An antibody Fv against a PemK-like toxin from Sphingomonas

The starting design was an antibody Fv modelled against a PemK-like, MazF-like toxin from a Sphingomonas type II toxin-antitoxin system. It lay across a helix and the neighbouring loops of the target. Everything said here about structures and binding comes from computed predictions, with nothing measured.

Target: MEDEILRGDVVSAAIGSGFGGKPRPFIAVQSDRYPTDRVILVGCTSVIDAQFPFRPVLLPLPTNGLELRCQVMIDIPVSSYRSKISRRIGRLNASELAEIDSALLIVLGFADV

Starting design: VH: QVQLQESGGDLVKPGGSLRLSCAASGFDIIFYAMNWVRQAPGKGLEWLSSIFGARGITNYADSVKGRFTISRDNAKNSLYLQMNSLRAEDTAVYYCARNQYPFSLLSGLEYWGQGTLVTVSS VL: QSALTQPPSASGSPGQSVTISCTGTSSDVGGLIYVSWYQQHPGKAPKLMIYEASKRPSGVPDRFSGSKSGNTASLTVSGLQAEDEADYFCSSYTENDNTVFGGGTKLTVL

Predicted starting complex, target first:
């Protein structure tokens, strides 16, 4: 039985040419109300680049499954078939999700001043 | 260069009100959790409040909840603390502080202002 | 009242090492997953010395080190120098993700 991927899940996948082709963490950001055969993901990188102050920095927690401090590339969302996601490695808590949501609202232009 | 500068500390009578300001430069405050921390004379540090996120999610210590209000003006890049119903025990140096990383509530407080003194006395 | 317990004072001679403890005592501590340490000289703002229990910000000397074991975090200052005389505060998070500080330790260099 395949596990369902829900919003806030942290998954391992090797998605998109812009990510070097190696498995890395992704965060599912698609609403659970709209189940399709795809899921919208944002990738994580262990490179913390100060040129991107709008990207959240997540810290490792037992619950989120991250091994390293990572920058979340919320400005580079990708779509992937649910069947191609390798496995769930953890889940963001409510505070971590609030941080991601804030960054998405800003980068996508939904947050007015 | 990240800088924080508090202002607005004053002598106020019990029951009075005061508004503190913190001017931020070198970063956009909308990207970071911003905090107020106070220190009574000869005492330790007490975290009071934080604000973060695009919609301004706020948190308060029980000691000030209902009396103090954190806010910010993203266009002016400034943080505020409205203090009402002041008591003698609110006498302290008040600092504003920023978390280390964007959108990261569990990171340490890396940048601090110089502090502004609030004295509540008859 | 602080949910993080620190000794009120510590002392050592120049060149020696001193360790300051920070012990969590309830749900208010958040299990010490992320502990920070701050140094404060009189009349100055606190300075972040250690974050994530053991990491140093840029510009903090490597004679400052942090560790944790169980419900206790430790700050060790090796090779004590006169300028290390200051107050030291640990911090962590409550289960509601609010920041909490320890009561502070006054470090005296003899």
């Amino acid at each position: 039985m395949e596990d369902e991927i829900l919003r806030g899940d942290v998954v391992s996948a090797a998605i998109g040419s812009g990510f070097g082709g190696k498995p890395r963490p992704f965060i599912a950001v698609q609403s659970d109300r709209y189940p399709t055969d795809r899921v919208i993901l944002v990738g994580c990188t262990s490179v913390i680049d100060a040129q991107f102050p709008f990207r959240p920095v997540l810290l490792p927690l037992p619950t989120n499954g991250l091994e390293l401090r990572c920058q979340v590339m919320i400005d580079i969302p990708v779509s992937s078939y649910r069947s191609k996601i390798s496995r769930r490695i953890g889940r963001l808590n409510a505070s971590e999700l609030a941080e991601i949501d804030s960054a998405l609202l800003i980068v996508l232009g939904f947050a007015d001043v | 260069q990240v800088q924080l500068q508090e202002s607005g500390g004053d002598l106020v009578k019990p029951g009075g009100s005061l508004r503190l300001s913190c001017a931020a430069s070198g970063f956009d405050i909308i990207f970071y959790a911003m905090n107020w921390v106070r220190q009574a004379p000869g005492k330790g540090l007490e975290w009071l409040s934080s604000i973060f996120g695009a919609r301004g999610i706020t948190n308060y210590a029980d000691s000030v909840k209902g009396r103090f209000t954190i806010s910010r003006d993203n266009a002016k890049n400034s943080l505020y603390l409205q203090m009402n119903s002041l008591r003698a025990e609110d006498t302290a140096v008040y600092y504003c502080a920023r978390n280390q990383y964007p959108f990261s509530l569990l990171s340490g407080l890396e940048y601090w202002g110089q502090g502004t003194l609030v004295t509540v006395s008859s | 009242q602080s949910a993080l317990t620190q000794p009120p004072s510590a002392s050592g001679s120049p060149g020696q090492s001193v360790t300051i403890s920070c012990t969590g005592t309830s749900s208010d501590v958040g299990g010490l997953i992320y502990v920070s340490w701050y140094q404060q000289h009189p009349g100055k703002a606190p300075k972040l010395m250690i974050y994530e229990a053991s990491k140093r910000p840029s510009g903090v000397p490597d004679r400052f080190s942090g560790s944790k074991s169980g419900n206790t975090a430790s700050l060790t200052v090796s090779g004590l120098q006169a300028e290390d005389e200051a107050d030291y505060f640990c911090s962590s998070y409550t289960e509601n993700d609010n920041t909490v500080f320890g009561g502070g330790t006054k470090l005296t260099v003899l």

Residues are numbered sequentially along each chain, not by an antibody scheme. In CDR-H3, VH Phe103 sat between target loop residues Phe54 and Pro56 and helix residues Glu99, Ser102, Ala103 and Ile106, while VH Pro102 made a backbone hydrogen bond with target Val57. CDR-H1 and CDR-H2 also met the helix, and VL lay along the target loop from Leu59 to Leu61 and near Arg69. Each mutant was built on the working design, the best so far, and compared with it.

The first change was VL Y34M, in CDR-L1. The tyrosine packed against target Leu59, Pro60 and Leu61 and hydrogen-bonded to the Pro60 backbone. The mutant came out far behind in the prediction, with no reliable binding pose. Methionine is hydrophobic but has neither a flat ring nor a hydroxyl, and this loop probably needed one or both.

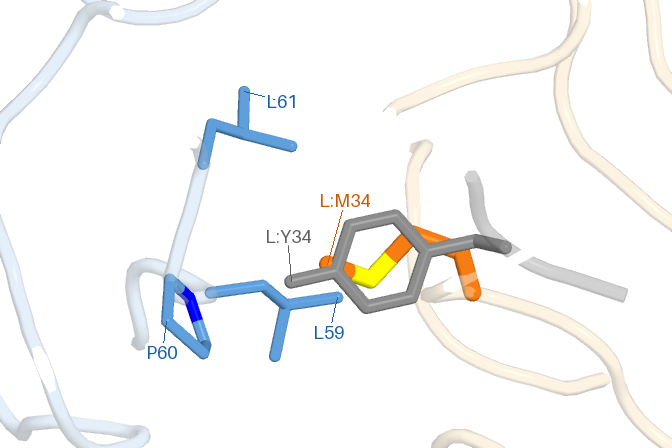
VL Y34M with target Leu59, Pro60 and Leu61, showing the old side chain in gray, the new one in orange and the target's residues in blue. Dashes in these pictures mark polar contacts in a single prediction; only those that persist from model to model count as bonds in the text.

VL D97L replaced a CDR-L3 aspartate that hydrogen-bonded to target Ser95, on the helix. The prediction was about level, so the aspartate stayed. Leucine rested against the same serine, suggesting that the hydrogen bond was worth little more than a simple nonpolar contact.

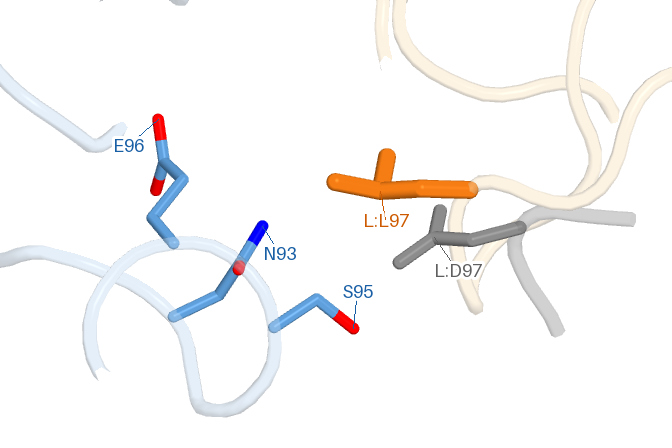
VL D97L with target Asn93, Ser95 and Glu96.

VH Y101A cut back a CDR-H3 tyrosine that lay against target Val57 and Arg69 and hydrogen-bonded to the arginine. This mutant was expected to be a much weaker binder and could not be placed with confidence. An aromatic ring suits both a valine and the long side chain of an arginine, and alanine was presumably too short to reach them.

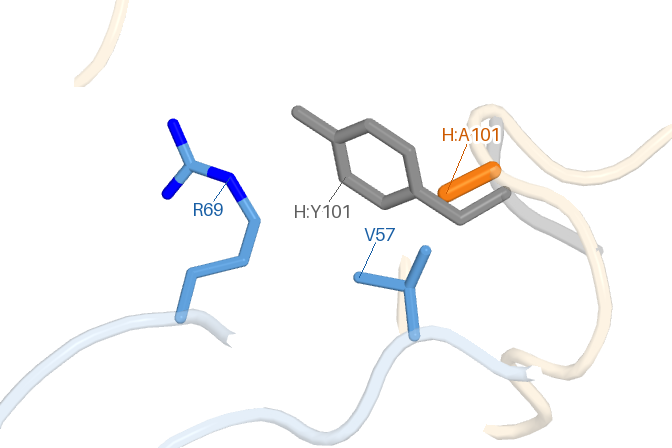
VH Y101A, laid onto the earlier design's pose, with target Val57 and Arg69.

The next mutant, VH S104T/VL Y34S, altered a CDR-H3 serine that hydrogen-bonded to the target Val57 backbone, along with the tyrosine on the Leu59 to Leu61 loop. It fell far behind in the prediction and had no dependable pose. Threonine keeps a hydroxyl, whereas serine at VL 34 gives up the ring, but this pair alone could not show which change was responsible.

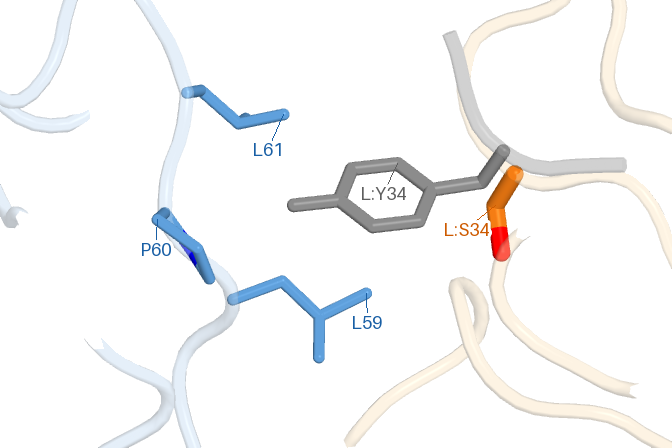
VL Y34S with target Leu59, Pro60 and Leu61.

In CDR-H1, VH F31P replaced a phenylalanine touching target Pro53, Phe54 and Ile106. A much weaker binder was expected, and no convincing pose emerged. The ring had bridged a hydrophobic patch spanning loop and helix. Proline probably could not cover that patch, and it may also have bent the CDR.

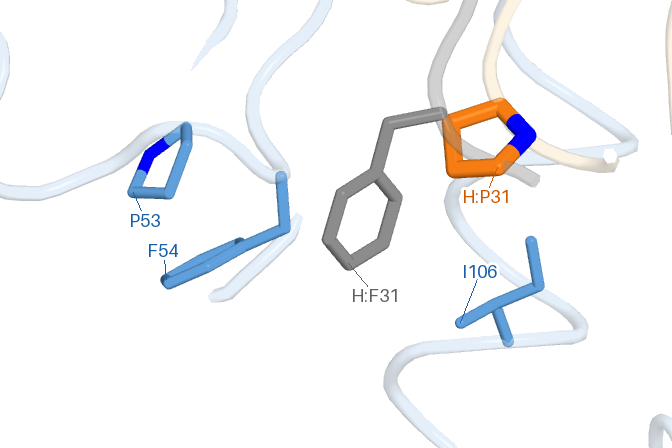
VH F31P with target Pro53, Phe54 and Ile106.

VL Y34S was then tried alone, again exchanging the tyrosine that contacted target Leu59, Pro60 and Leu61. It came out far behind in the prediction, without a trustworthy pose. This change was therefore enough to account for the earlier double mutant, leaving VH S104T unjudged. Neither a hydrophobic chain nor a short hydroxyl had substituted for tyrosine, which likely works by combining a broad ring with a long polar reach.

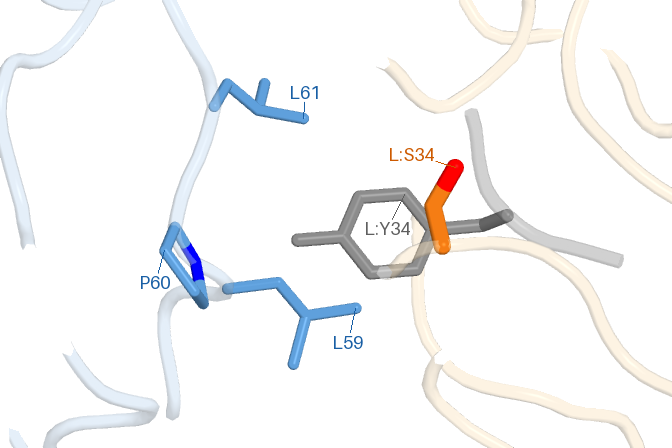
VL Y34S on its own, with target Leu59, Pro60 and Leu61.

VH L105I changed a CDR-H3 leucine whose backbone hydrogen-bonded to target Glu99. Predicted binding was essentially unchanged, and leucine was retained. Isoleucine made the same bond, as seems reasonable when a similar side chain is swapped in at a main-chain contact.

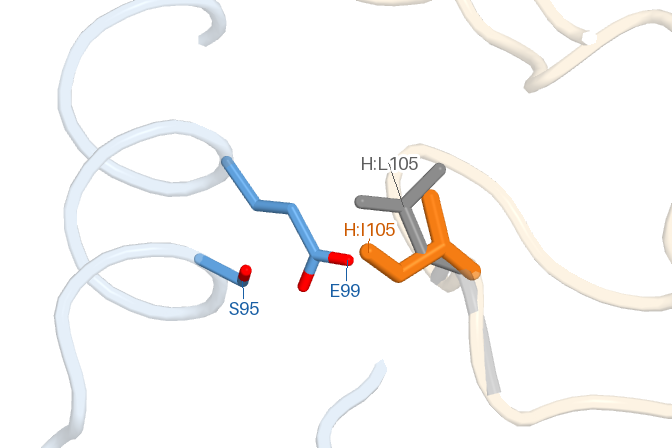
VH L105I with target Ser95 and Glu99.

VH S104P/VL E52S replaced the serine bonded to the target Val57 backbone and a CDR-L2 glutamate that formed a salt bridge with target Arg69. The pair was expected to be a far weaker binder, and its pose was uncertain. Proline cannot donate a hydrogen bond and serine has no charge to pair with arginine, so either loss, or both, could have been the cause.

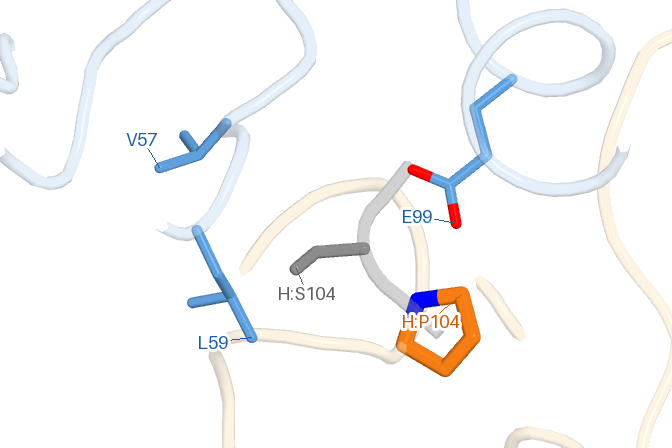
VH S104P with target Val57, Leu59 and Glu99.

VH G53N added a side chain in CDR-H2, where glycine only grazed target Ser102. The mutant came out ahead in the prediction and became the working design. Asparagine hydrogen-bonded to target Glu99 and the Ala98 backbone, its amide being well suited to these oxygen acceptors. Those bonds apparently outweighed the packing lost between VH Phe52 and target Ala98, VH Ala54 and target Leu105, and VH Phe103 and target Glu99.

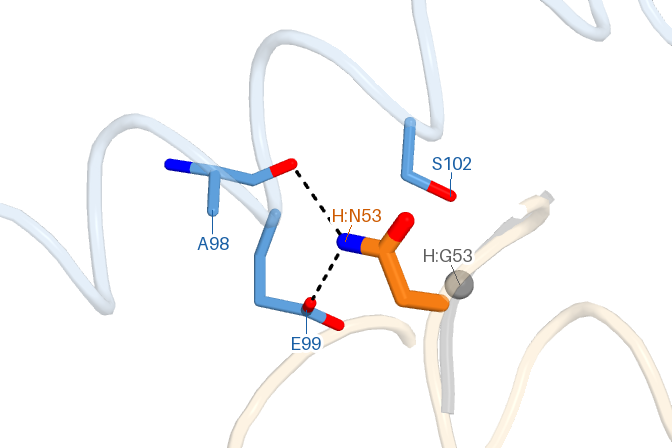
VH G53N with target Ala98, Glu99 and Ser102.

Next door, VH A54L enlarged an alanine that touched target Ser102 and Ile106 and bonded to Ser102 through its backbone. This mutant was expected to be a stronger binder, and it was carried forward with Asn53. Leucine kept those contacts and extended to target Leu105 and Ala111, probably burying more hydrophobic surface at the end of the helix. Meanwhile VH Ile30 lost contact with target Val113, and VH Leu105 stopped packing against target Glu99.

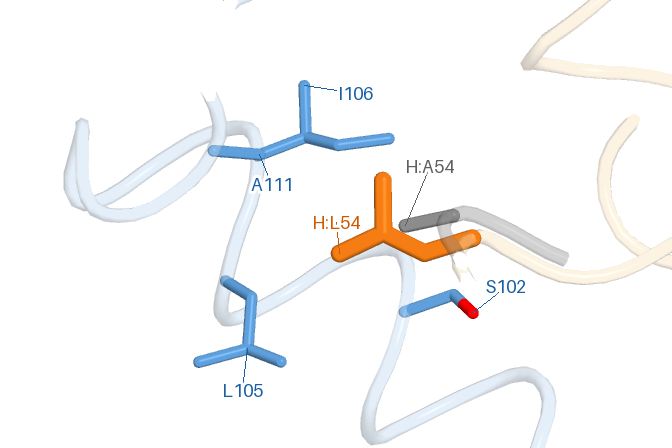
VH A54L with target Ser102, Leu105, Ile106 and Ala111.

VH F52Y added a hydroxyl to a CDR-H2 ring that now lay against target Glu99. The prediction barely moved, and the change was not kept. Tyrosine packed in the same place without a new hydrogen bond, so the hydroxyl seemed to add little. Elsewhere, VL Lys55 came near the like-charged target Arg69.

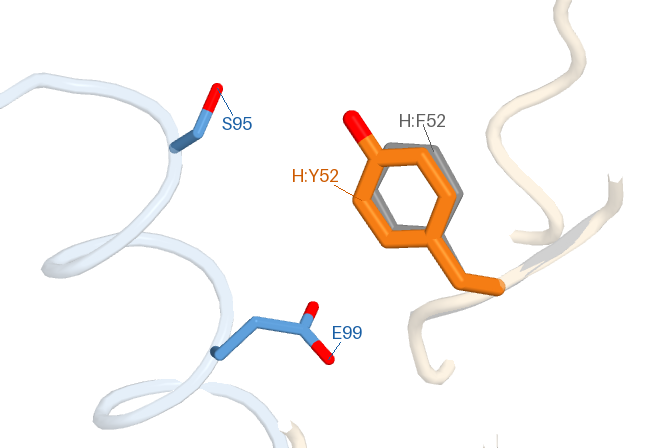
VH F52Y with target Ser95 and Glu99.

VH D28I replaced a CDR-H1 aspartate that had no lasting contact with the target. It came out roughly even in the prediction and was set aside. Isoleucine also stayed clear, which likely explains the indifference. New packing of VH Ile30, Ser104 and Leu105 against target Val113, Val57 and Ser95, respectively, brought no evident gain.

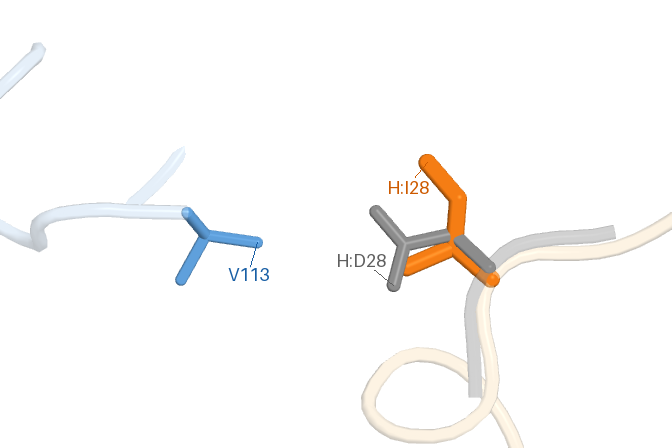
VH D28I with target Val113.

VH G108P/VL L32F changed residues in CDR-H3 and CDR-L1, neither in steady contact with the target. The pair came out ahead in the prediction and became the working design. Neither new residue made steady contact either, but VH Tyr101 reached target Ile48 and VH Leu105 packed against target Glu99 again. VH Phe52 left Glu99, VL Asp97 lost its bond to target Ser95, and VL Lys55 approached target Arg69. These shifts do not clearly explain the gain. Proline may have stiffened CDR-H3, or phenylalanine may have supported CDR-L1, but neither was tested alone.

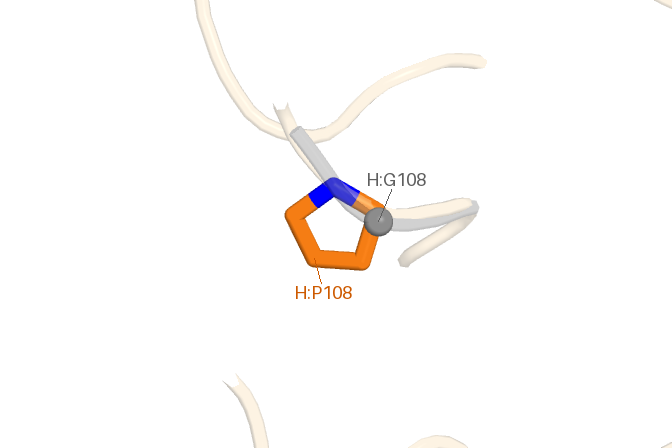
VH G108P, with no target residue close enough to be drawn.

VH L54T replaced the leucine lying against target Ser102, Leu105, Ile106 and Ala111. The mutant was expected to be a much weaker binder and was dropped. Threonine kept the backbone bond to Ser102 and still touched Ile106 and Ala111, but no longer packed against Ser102 or Leu105. VH Asn53 also lost its hydrogen bonds, and new contacts with target Glu99 from VH Phe52 and the backbones of VH Ser104 and Leu105 did not compensate. As with alanine, the side chain was probably too short for this patch, and its branching may have displaced its neighbour.

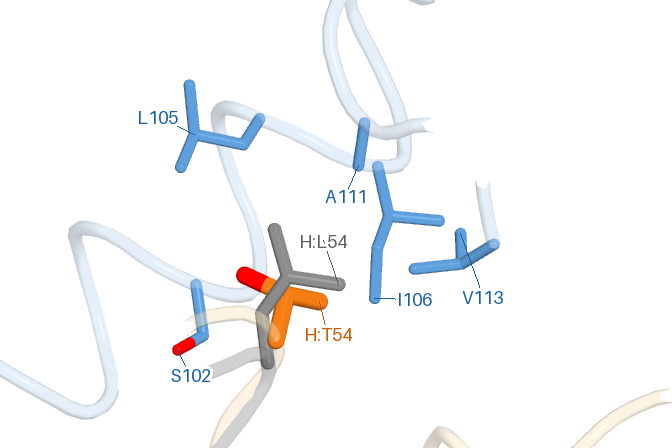
VH L54T with target Ser102, Leu105, Ile106, Ala111 and Val113.

The best design overall carried VH G53N/A54L/G108P and VL L32F. It came out far ahead of the starting design in the prediction, with a confidently modelled interface.

Final design: VH: QVQLQESGGDLVKPGGSLRLSCAASGFDIIFYAMNWVRQAPGKGLEWLSSIFNLRGITNYADSVKGRFTISRDNAKNSLYLQMNSLRAEDTAVYYCARNQYPFSLLSPLEYWGQGTLVTVSS VL: QSALTQPPSASGSPGQSVTISCTGTSSDVGGFIYVSWYQQHPGKAPKLMIYEASKRPSGVPDRFSGSKSGNTASLTVSGLQAEDEADYFCSSYTENDNTVFGGGTKLTVL

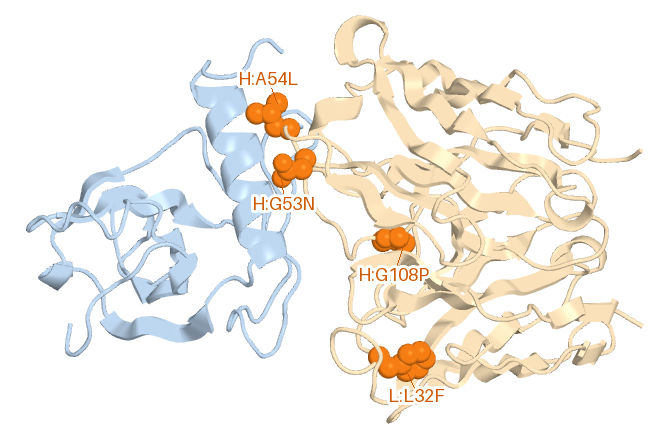
The final complex, with the target in pale blue, the binder in pale orange and side chains that differ from the start as orange spheres.

For this target, the predictions favored aromatic side chains at VH Phe31 on target Pro53, Phe54 and Ile106, at VH Tyr101 on target Val57 and Arg69, and at VL Tyr34 on the loop around target Pro60. VH Pro102 and Phe103 stayed central, though they were never varied. Along the helix, the predictions favored a hydrogen-bond donor at VH 53, facing target Ala98 and Glu99, and a leucine-sized hydrophobe at VH 54, reaching target Leu105, Ile106 and Ala111. VH Pro108 and VL Phe32 were supported only as a pair, while VH 28, 52 and 105 and VL 97 tolerated the substitutions tried. The predictions argued against removing the rings at VH 31, VH 101 or VL 34, placing a short polar residue at VH 54, or giving up the VH Ser104 hydrogen bond and the VL Glu52 salt bridge together.